Substitutions in a minibinder against a putative death-on-curing family protein from Magnetofaba australis

Target sequence: MIQWVDRADIVQRMHALLLERDGGAPGLRSEESLKAALARPHNLYEYAQADLFHLAAAYLFALTKTHHPFIDGNKRIGFAVALVFLARNGWNLDVTERDAEQAVLRVASGEMDEEALATWIQAGCVERSETA

Starting binder sequence: NKKREKLLKAAKKAVEKLKKKKYKNLSKEERKEILSSFMNFFSYVPEELKKGKGKEAKKEGKEILKEIKDKDFQGPFLKRILFVGIVLIFILP

Backbone model:
Amino acid sequence: MIQWVDRADIVQRMHALLLERDGGAPGLRSEESLKAALARPHNLYEYAQADLFHLAAAYLFALTKTHHPFIDGNKRIGFAVALVFLARNGWNLDVTERDAEQAVLRVASGEMDEEALATWIQAGCVERSETA
Amino acid sequence: NKKREKLLKAAKKAVEKLKKKKYKNLSKEERKEILSSFMNFFSYVPEELKKGKGKEAKKEGKEILKEIKDKDFQGPFLKRILFVGIVLIFILP
Repeated sequence: MIQWVDRADIVQRMHALLLERDGGAPGLRSEESLKAALARPHNLYEYAQADLFHLAAAYLFALTKTHHPFIDGNKRIGFAVALVFLARNGWNLDVTERDAEQAVLRVASGEMDEEALATWIQAGCVERSETA
Repeated sequence: NKKREKLLKAAKKAVEKLKKKKYKNLSKEERKEILSSFMNFFSYVPEELKKGKGKEAKKEGKEILKEIKDKDFQGPFLKRILFVGIVLIFILP
């Protein structure tokens, strides 16, 4: 069963935590845009049977590129929500800080589409094992 | 609960590795093993809380997060682990 990151209040708390850590201007530009961004992975799953990597890409892309619901930190929250979603569903996105920054910048610039992002995410994921 | 004990043991072992080696001296494979150990335990906590269990696991998770915050062993790698751990244990539930 898929473990979603689909509550707007939780994502707002994650965003606040990121700003506290890294700085930036607070504020939600549009709660409706945030809810729309969080609805996209559910719609993609319901109608297209998307896998976890496409669902993670949908979160990142929707928050970073499509809707950008916050005043500041849409790139950071987009990556963070995707990361937490994958972690909840048994996958660790094991990429360097530099690689993650570059991928998010390419998404924001339009250089990387949602399908290419899903491929990049899948390539960086390691399935969690019980053995350490 | 044997699953909780196994996951906690792996997380504690990861903490001990961080105490013995600075972040910069960890191999790529050591970093992956440490990441897996922490994430396995941190992901377990919210699942137990959903079932009306998991108070002991949450307390243990808080202790592990505190150990990771030791600045002698902190780096960009640990910032990501700390963020995800805090979200899984305290924000998502």

All structures and effects described here were computed, and none was measured in an experiment.

1. The first mutant combined E47D and P76E. Binder Glu47, in helix 2, had only grazed target Arg88, while Pro76, in helix 4, had packed against target Glu97. The pair was predicted to be neutral, and the starting design remained the current lead. Asp47 made no stable contact with the target. Glu76 still lay against Glu97, now placing two negative charges close together. Elsewhere, binder Met39 gained packing on target Arg128, and binder Arg80 on target Phe79. These gains may have offset some repulsion, but the separate effects of the substitutions could not be resolved.

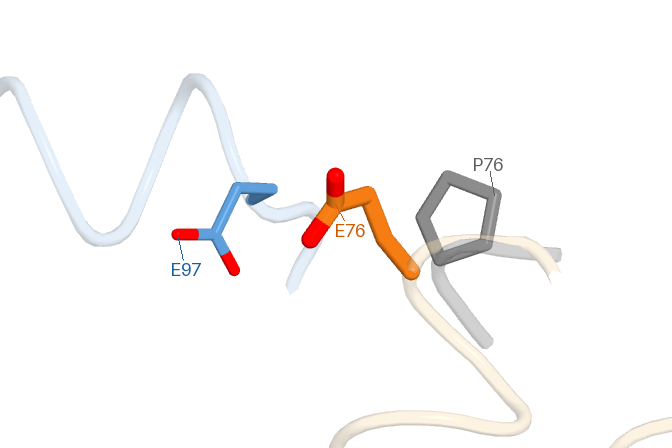
P76E beside target Glu97, with the old side chain in gray, the new one in orange and target residues in blue. The close-ups each come from a single predicted structure, whose polar contacts are dashed; the text goes by what most predictions agree on, which may be fewer bonds.

2. S43A and F83L were made together. Binder Ser43, in helix 2, had lightly brushed target Ala87 and Arg128. Phe83, in helix 4, had packed against a hydrophobic patch formed by the target's helical residues Met14, Leu17, Leu18 and Ala80. The mutant ranked lower than the current lead and was dropped. Ala43 kept only a faint contact with Arg128, and Leu83 reached Leu17 and Leu18 but no longer Met14 or Ala80. Poorer coverage of the patch was a plausible cause, although this mutant alone could not assign the loss to either substitution.

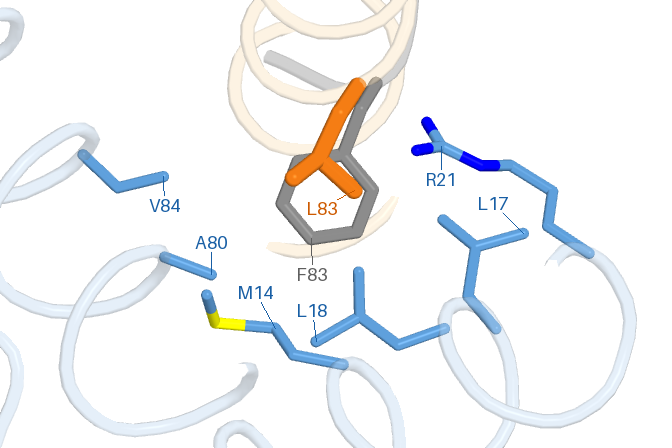
F83L among target Met14, Leu17, Leu18, Arg21, Ala80 and Val84.

3. I91Y replaced an isoleucine in binder helix 4 that had packed against target Arg13. Computed binding went down, so Ile91 was retained. The tyrosine touched Met14 and Leu17 as well as Arg13, and the contacts therefore did not explain the decline. The site may suit a compact aliphatic side chain better than a long ring with a polar tip.

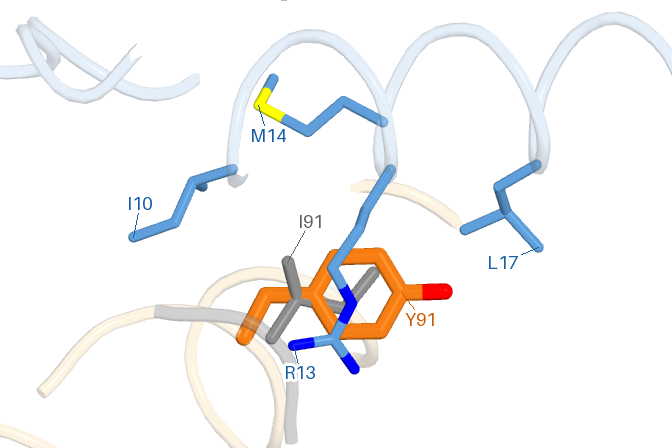
I91Y with target Ile10, Arg13, Met14 and Leu17.

4. L92F changed the next residue in helix 4, a leucine that had rested on target Ile10 and Arg88. The mutant ranked about level with the current lead and was not adopted. Phe92 kept both partners and extended to target Val5 and Val84. Further along the interface, binder Lys79 formed a salt bridge with target Asp22 but also approached the positive charge of target Arg21. Position 92 appeared to have room for a larger hydrophobic group, though the extra packing brought no clear return.

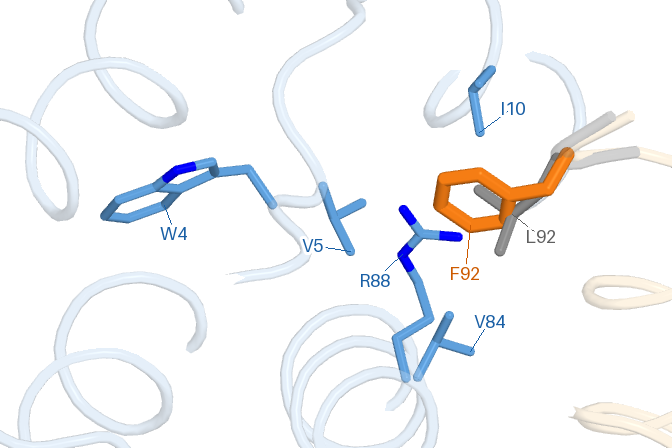
L92F with target Trp4, Val5, Ile10, Val84 and Arg88.

5. V84W was made at binder Val84, which had packed from helix 4 onto target Leu83. Predicted affinity was far lower, and the valine stayed. The complex could no longer be modelled with confidence, so no contacts could be assigned to the tryptophan. Most likely the indole was too large for a position pressed closely against a target helix, and kept the neighboring binder residues from seating.

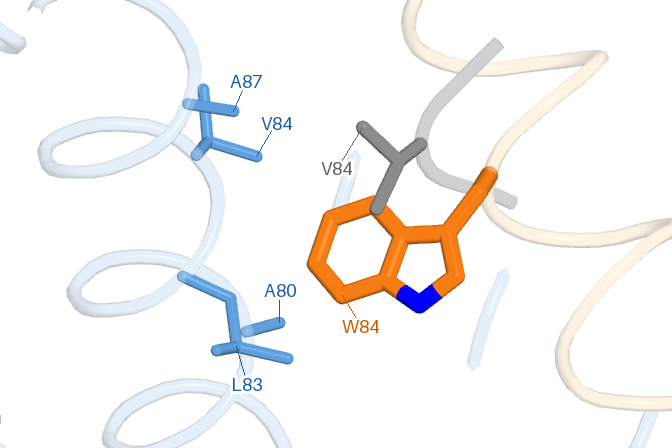
V84W with target Ala80, Leu83, Val84 and Ala87.

6. E33Q and E47V each removed a negative charge from binder helix 2. Glu33 had had no lasting contact with the target, and Glu47 only its marginal one with target Arg88. The modelled interface was essentially unchanged, and neither substitution was carried forward. Neither Gln33 nor Val47 engaged the target steadily. Together with the earlier Asp47 mutant, this suggested that position 47 was peripheral and that its charge mattered little.

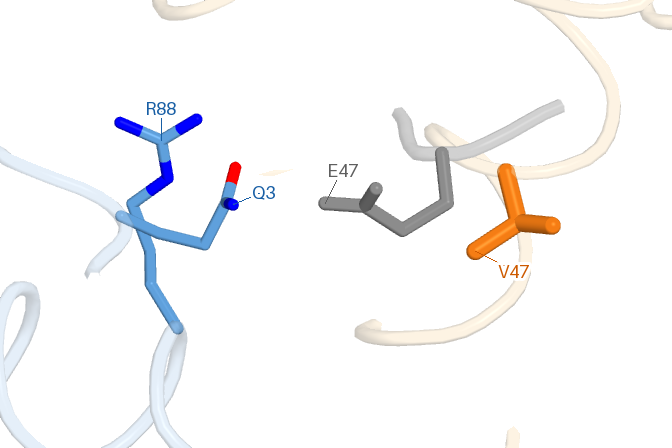
E47V near target Gln3 and Arg88.

7. I91K put a lysine in place of the helix 4 isoleucine that had packed on target Arg13. This substitution was predicted to be strongly deleterious and was discarded. No reliable binding arrangement emerged for the mutant. A positive charge beside Arg13 would be expected to be repelled, and costly to bury against the hydrophobic residues nearby. The tyrosine and lysine results both fitted a preference for a nonpolar side chain of moderate size.

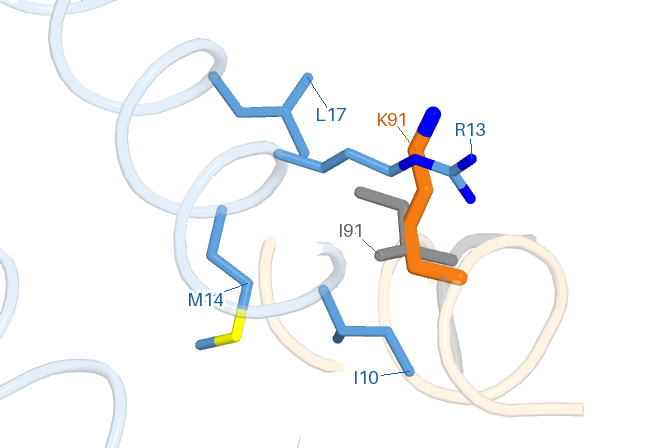
I91K with target Ile10, Arg13, Met14 and Leu17.

8. F83L was tested alone, replacing the helix 4 ring that had contacted target Met14, Leu17, Leu18 and Ala80. The modelled interface deteriorated, leaving the current lead in place. Leucine again held Leu17 and Leu18 while losing Met14 and Ala80, and new packing between binder Lys32 and target Val126 did not compensate. F83L was thus sufficient to cause a decline without S43A, probably because leucine could not span the whole patch.

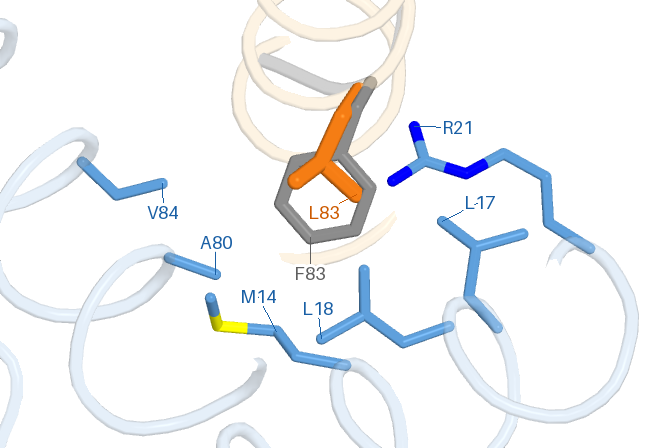
F83L as a single substitution, with target Met14, Leu17, Leu18, Arg21, Ala80 and Val84.

9. K50R exchanged one basic residue for another in binder helix 2. Lys50 had formed a hydrogen bond to target Gln3, in a loop, while sitting near the like charge of target Arg88. Computed binding stayed about the same, and the lysine was kept. Arg50 lost the hydrogen bond and remained close to Arg88. The bond to Gln3 seemed to contribute little, as is common where water can readily replace a polar partner.

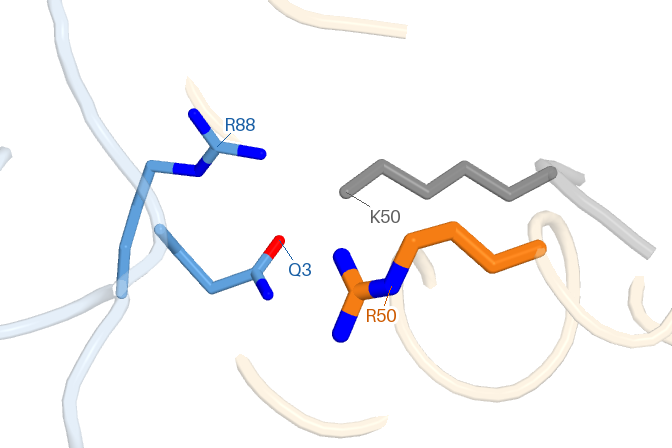
K50R near target Gln3 and Arg88.

10. L35K altered a helix 2 leucine that had packed against target Asn92, in a strand, and Asp94, in the adjoining loop. The substitution was predicted to be neutral and was not taken up. Lys35 traded that packing for a salt bridge with Asp94, while binder Arg80 picked up contact with target Phe79. On this polar stretch of the target, an ion pair and nonpolar packing appeared to be of similar value.

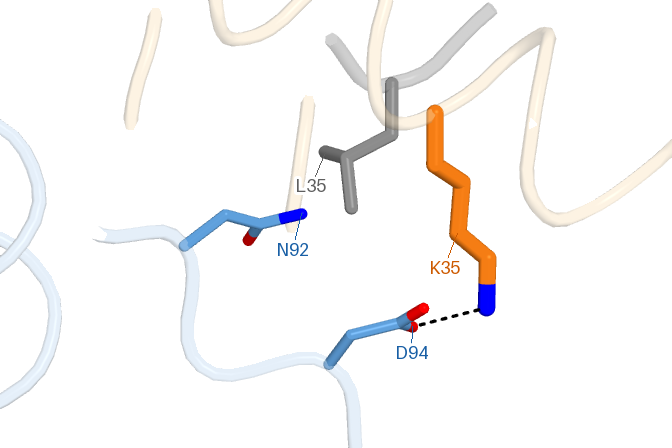
L35K with target Asn92 and Asp94.

11. F83M placed a flexible, unbranched side chain where binder Phe83 had covered target Met14, Leu17, Leu18 and Ala80. Predicted affinity was lower than for the current lead, so the phenylalanine remained. Met83 packed only on Ala80. Leucine and methionine had each kept a different part of the patch, which suggested that hydrophobicity alone was insufficient and that the breadth of the ring was needed to bridge it.

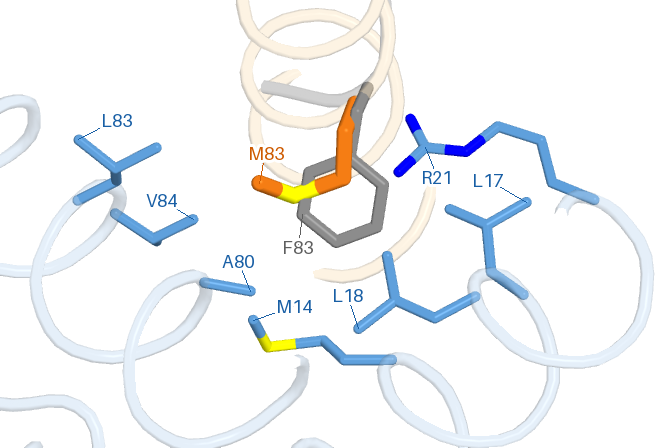
F83M among target Met14, Leu17, Leu18, Arg21, Ala80, Leu83 and Val84.

12. K6R and M39F were introduced together. Binder Lys6, in helix 1, had made only glancing contact with Glu130 in the target's C-terminal tail, and Met39, in helix 2, had packed on target Asn92. The mutant ranked higher and became the current lead, with both substitutions carried forward. Arg6 formed a salt bridge with Glu130, and Phe39 packed on target Arg128 as well as Asn92. Binder Ser36 gained a hydrogen bond to the backbone of target Ser129, Lys32 packed on target Val126 and Arg80 on target Phe79, while Lys50 lost its bond to target Gln3. An aromatic ring can lie favorably against an arginine, and the arginine introduced at position 6 offered more hydrogen-bond donors than lysine. Either or both may have secured the tail, but neither substitution was tested alone.

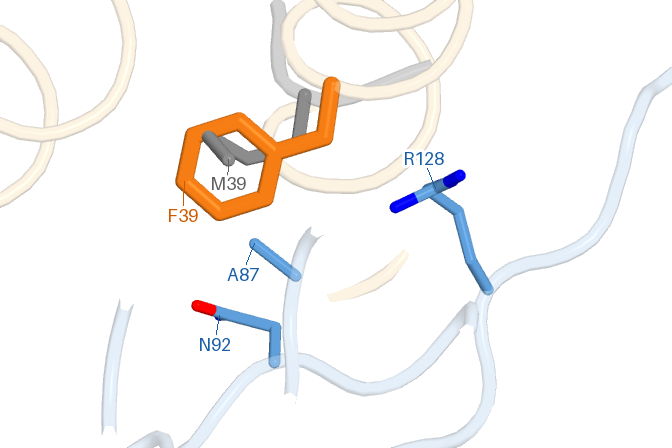
M39F with target Ala87, Asn92 and Arg128.

13. P46L replaced a proline in binder helix 2 that had made no persistent contact with the target. Computed binding went up, and the mutant took over as the current lead. Leu46 only skimmed target Arg88, while binder Ile91 gained packing on target Met14. The direct contact seemed too small to explain the gain. Removing the proline may have let the backbone adjust and helix 4 settle more closely, but that remained an inference.

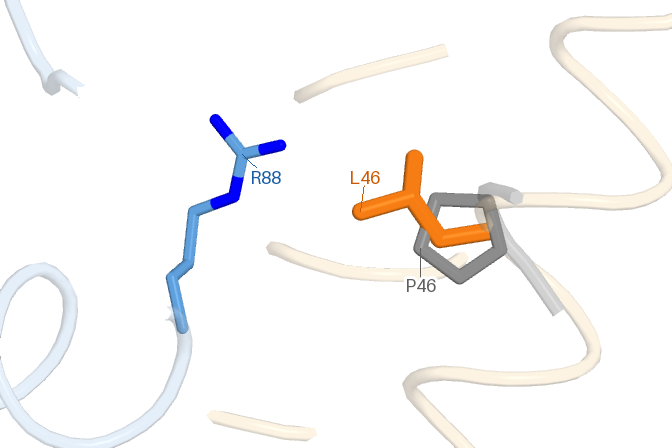
P46L near target Arg88.

14. R80F was made in binder helix 4. Arg80 had packed on target Leu83, donated a hydrogen bond to the backbone of target Val95 and formed a salt bridge with target Glu97. The mutant ranked far below the current lead and was rejected. Its placement on the target was too uncertain for contacts to be read. A rigid, bulky ring may have fitted poorly where a flexible arginine had passed, or may have covered polar target groups without offering them a partner.

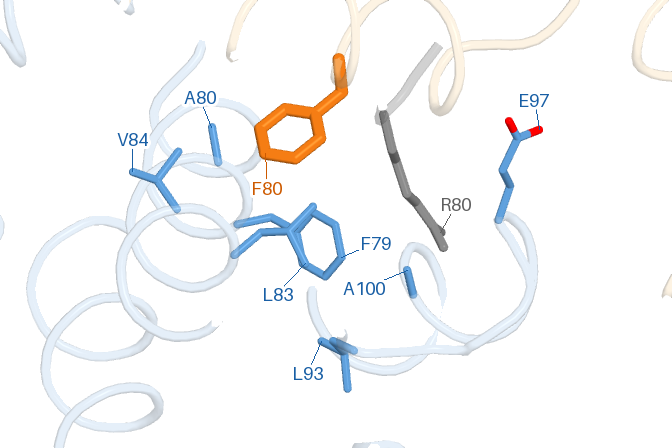
R80F with target Phe79, Ala80, Leu83, Val84, Leu93, Glu97 and Ala100.

15. R80N replaced the same binder arginine, with its packing on target Leu83 and its polar links to the Val95 backbone and Glu97. The modelled interface improved, making this mutant the current lead. Asn80 kept the Leu83 packing but neither polar link. Nearby, binder Val84 gained contact with target Val84, while binder Phe83 lost contact with that same target residue. The salt bridge was evidently dispensable, so its loss alone was unlikely to explain the phenylalanine result. The contacts did not fully account for the gain, but a small polar side chain may have fitted more easily and avoided the cost of partly burying a charge.

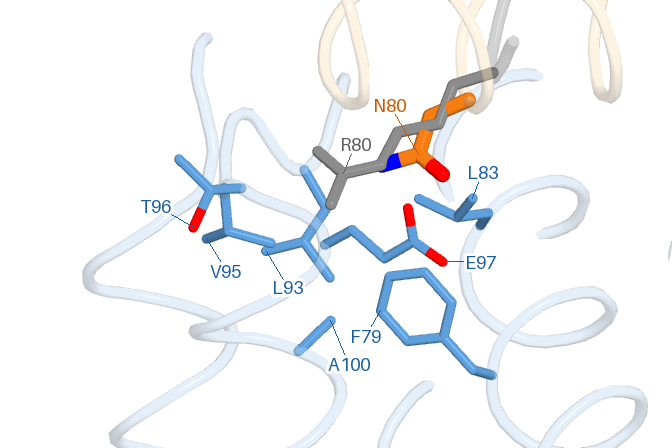
R80N with target Phe79, Leu83, Leu93, Val95, Thr96, Glu97 and Ala100.

16. S36Y changed a serine in binder helix 2 that had formed hydrogen bonds with both the backbone and the side chain of Ser129 in the target's tail. Predicted affinity was much lower, and Ser36 was retained. The mutant yielded no trustworthy model of the complex. Tyrosine also carries a hydroxyl, but much farther from the backbone, so it probably could not reproduce those bonds and crowded the tail instead.

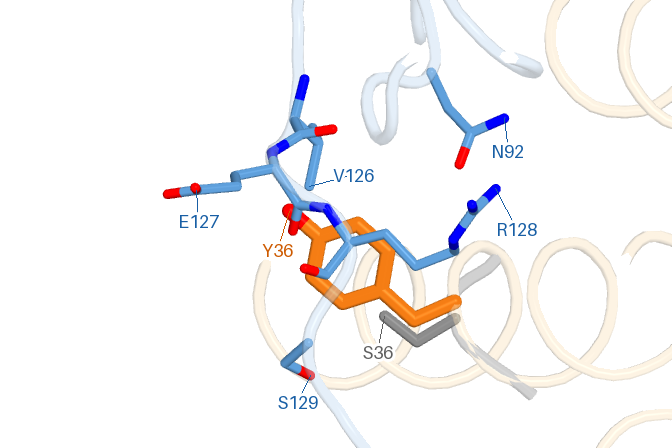
S36Y laid onto the earlier design's pose, with target Asn92, Val126, Glu127, Arg128 and Ser129.

The best design overall was that of mutant 15, carrying K6R, M39F, P46L and R80N. It ranked far higher than the starting design, and its interface was predicted with confidence.

Final binder sequence: NKKRERLLKAAKKAVEKLKKKKYKNLSKEERKEILSSFFNFFSYVLEELKKGKGKEAKKEGKEILKEIKDKDFQGPFLKNILFVGIVLIFILP

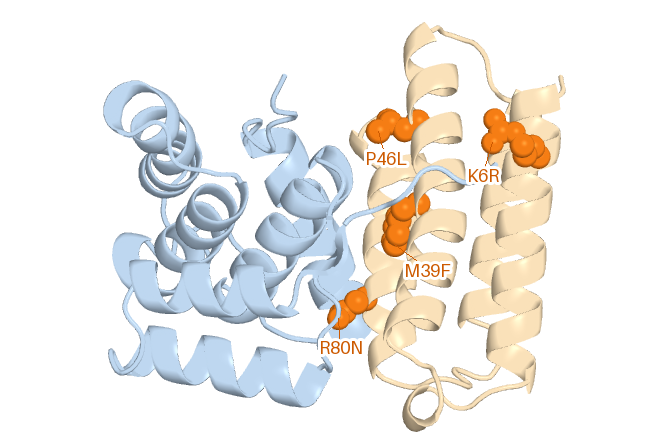
The final complex, with the target in pale blue, the binder in pale orange and the side chains that differ from the start as orange spheres.

The predictions favored a closely fitted hydrophobic face on binder helix 4, laid against the target's helices. Phe83 covered target Met14, Leu17, Leu18 and Ala80 better than leucine or methionine did. Small Val84 suited target Leu83 and Val84, and aliphatic Ile91 suited target Ile10, Arg13 and Met14. Ile86 and Val87 added packing but were never varied, and position 92 accepted leucine or phenylalanine. At position 80, small polar asparagine was preferred to arginine, even at the cost of a salt bridge.

Along the target's strands and tail, the predictions favored keeping Ser36 on helix 2 for its hydrogen bonds to target Ser129, where the untested binder Asn40 also bonded. They favored Phe39, against target Asn92 and Arg128, as a pair with Arg6, which in the final model bonded to the backbone of target Thr131 and Ala132 rather than pairing with Glu130. Leucine was preferred to proline at position 46, while the substitutions tried at binder positions 33, 35, 47, 50 and 76 made little difference. The changes to avoid, by these predictions, were bulky aromatics at binder positions 36, 80 and 84, lysine or tyrosine at 91, and smaller aliphatic replacements for the ring at 83.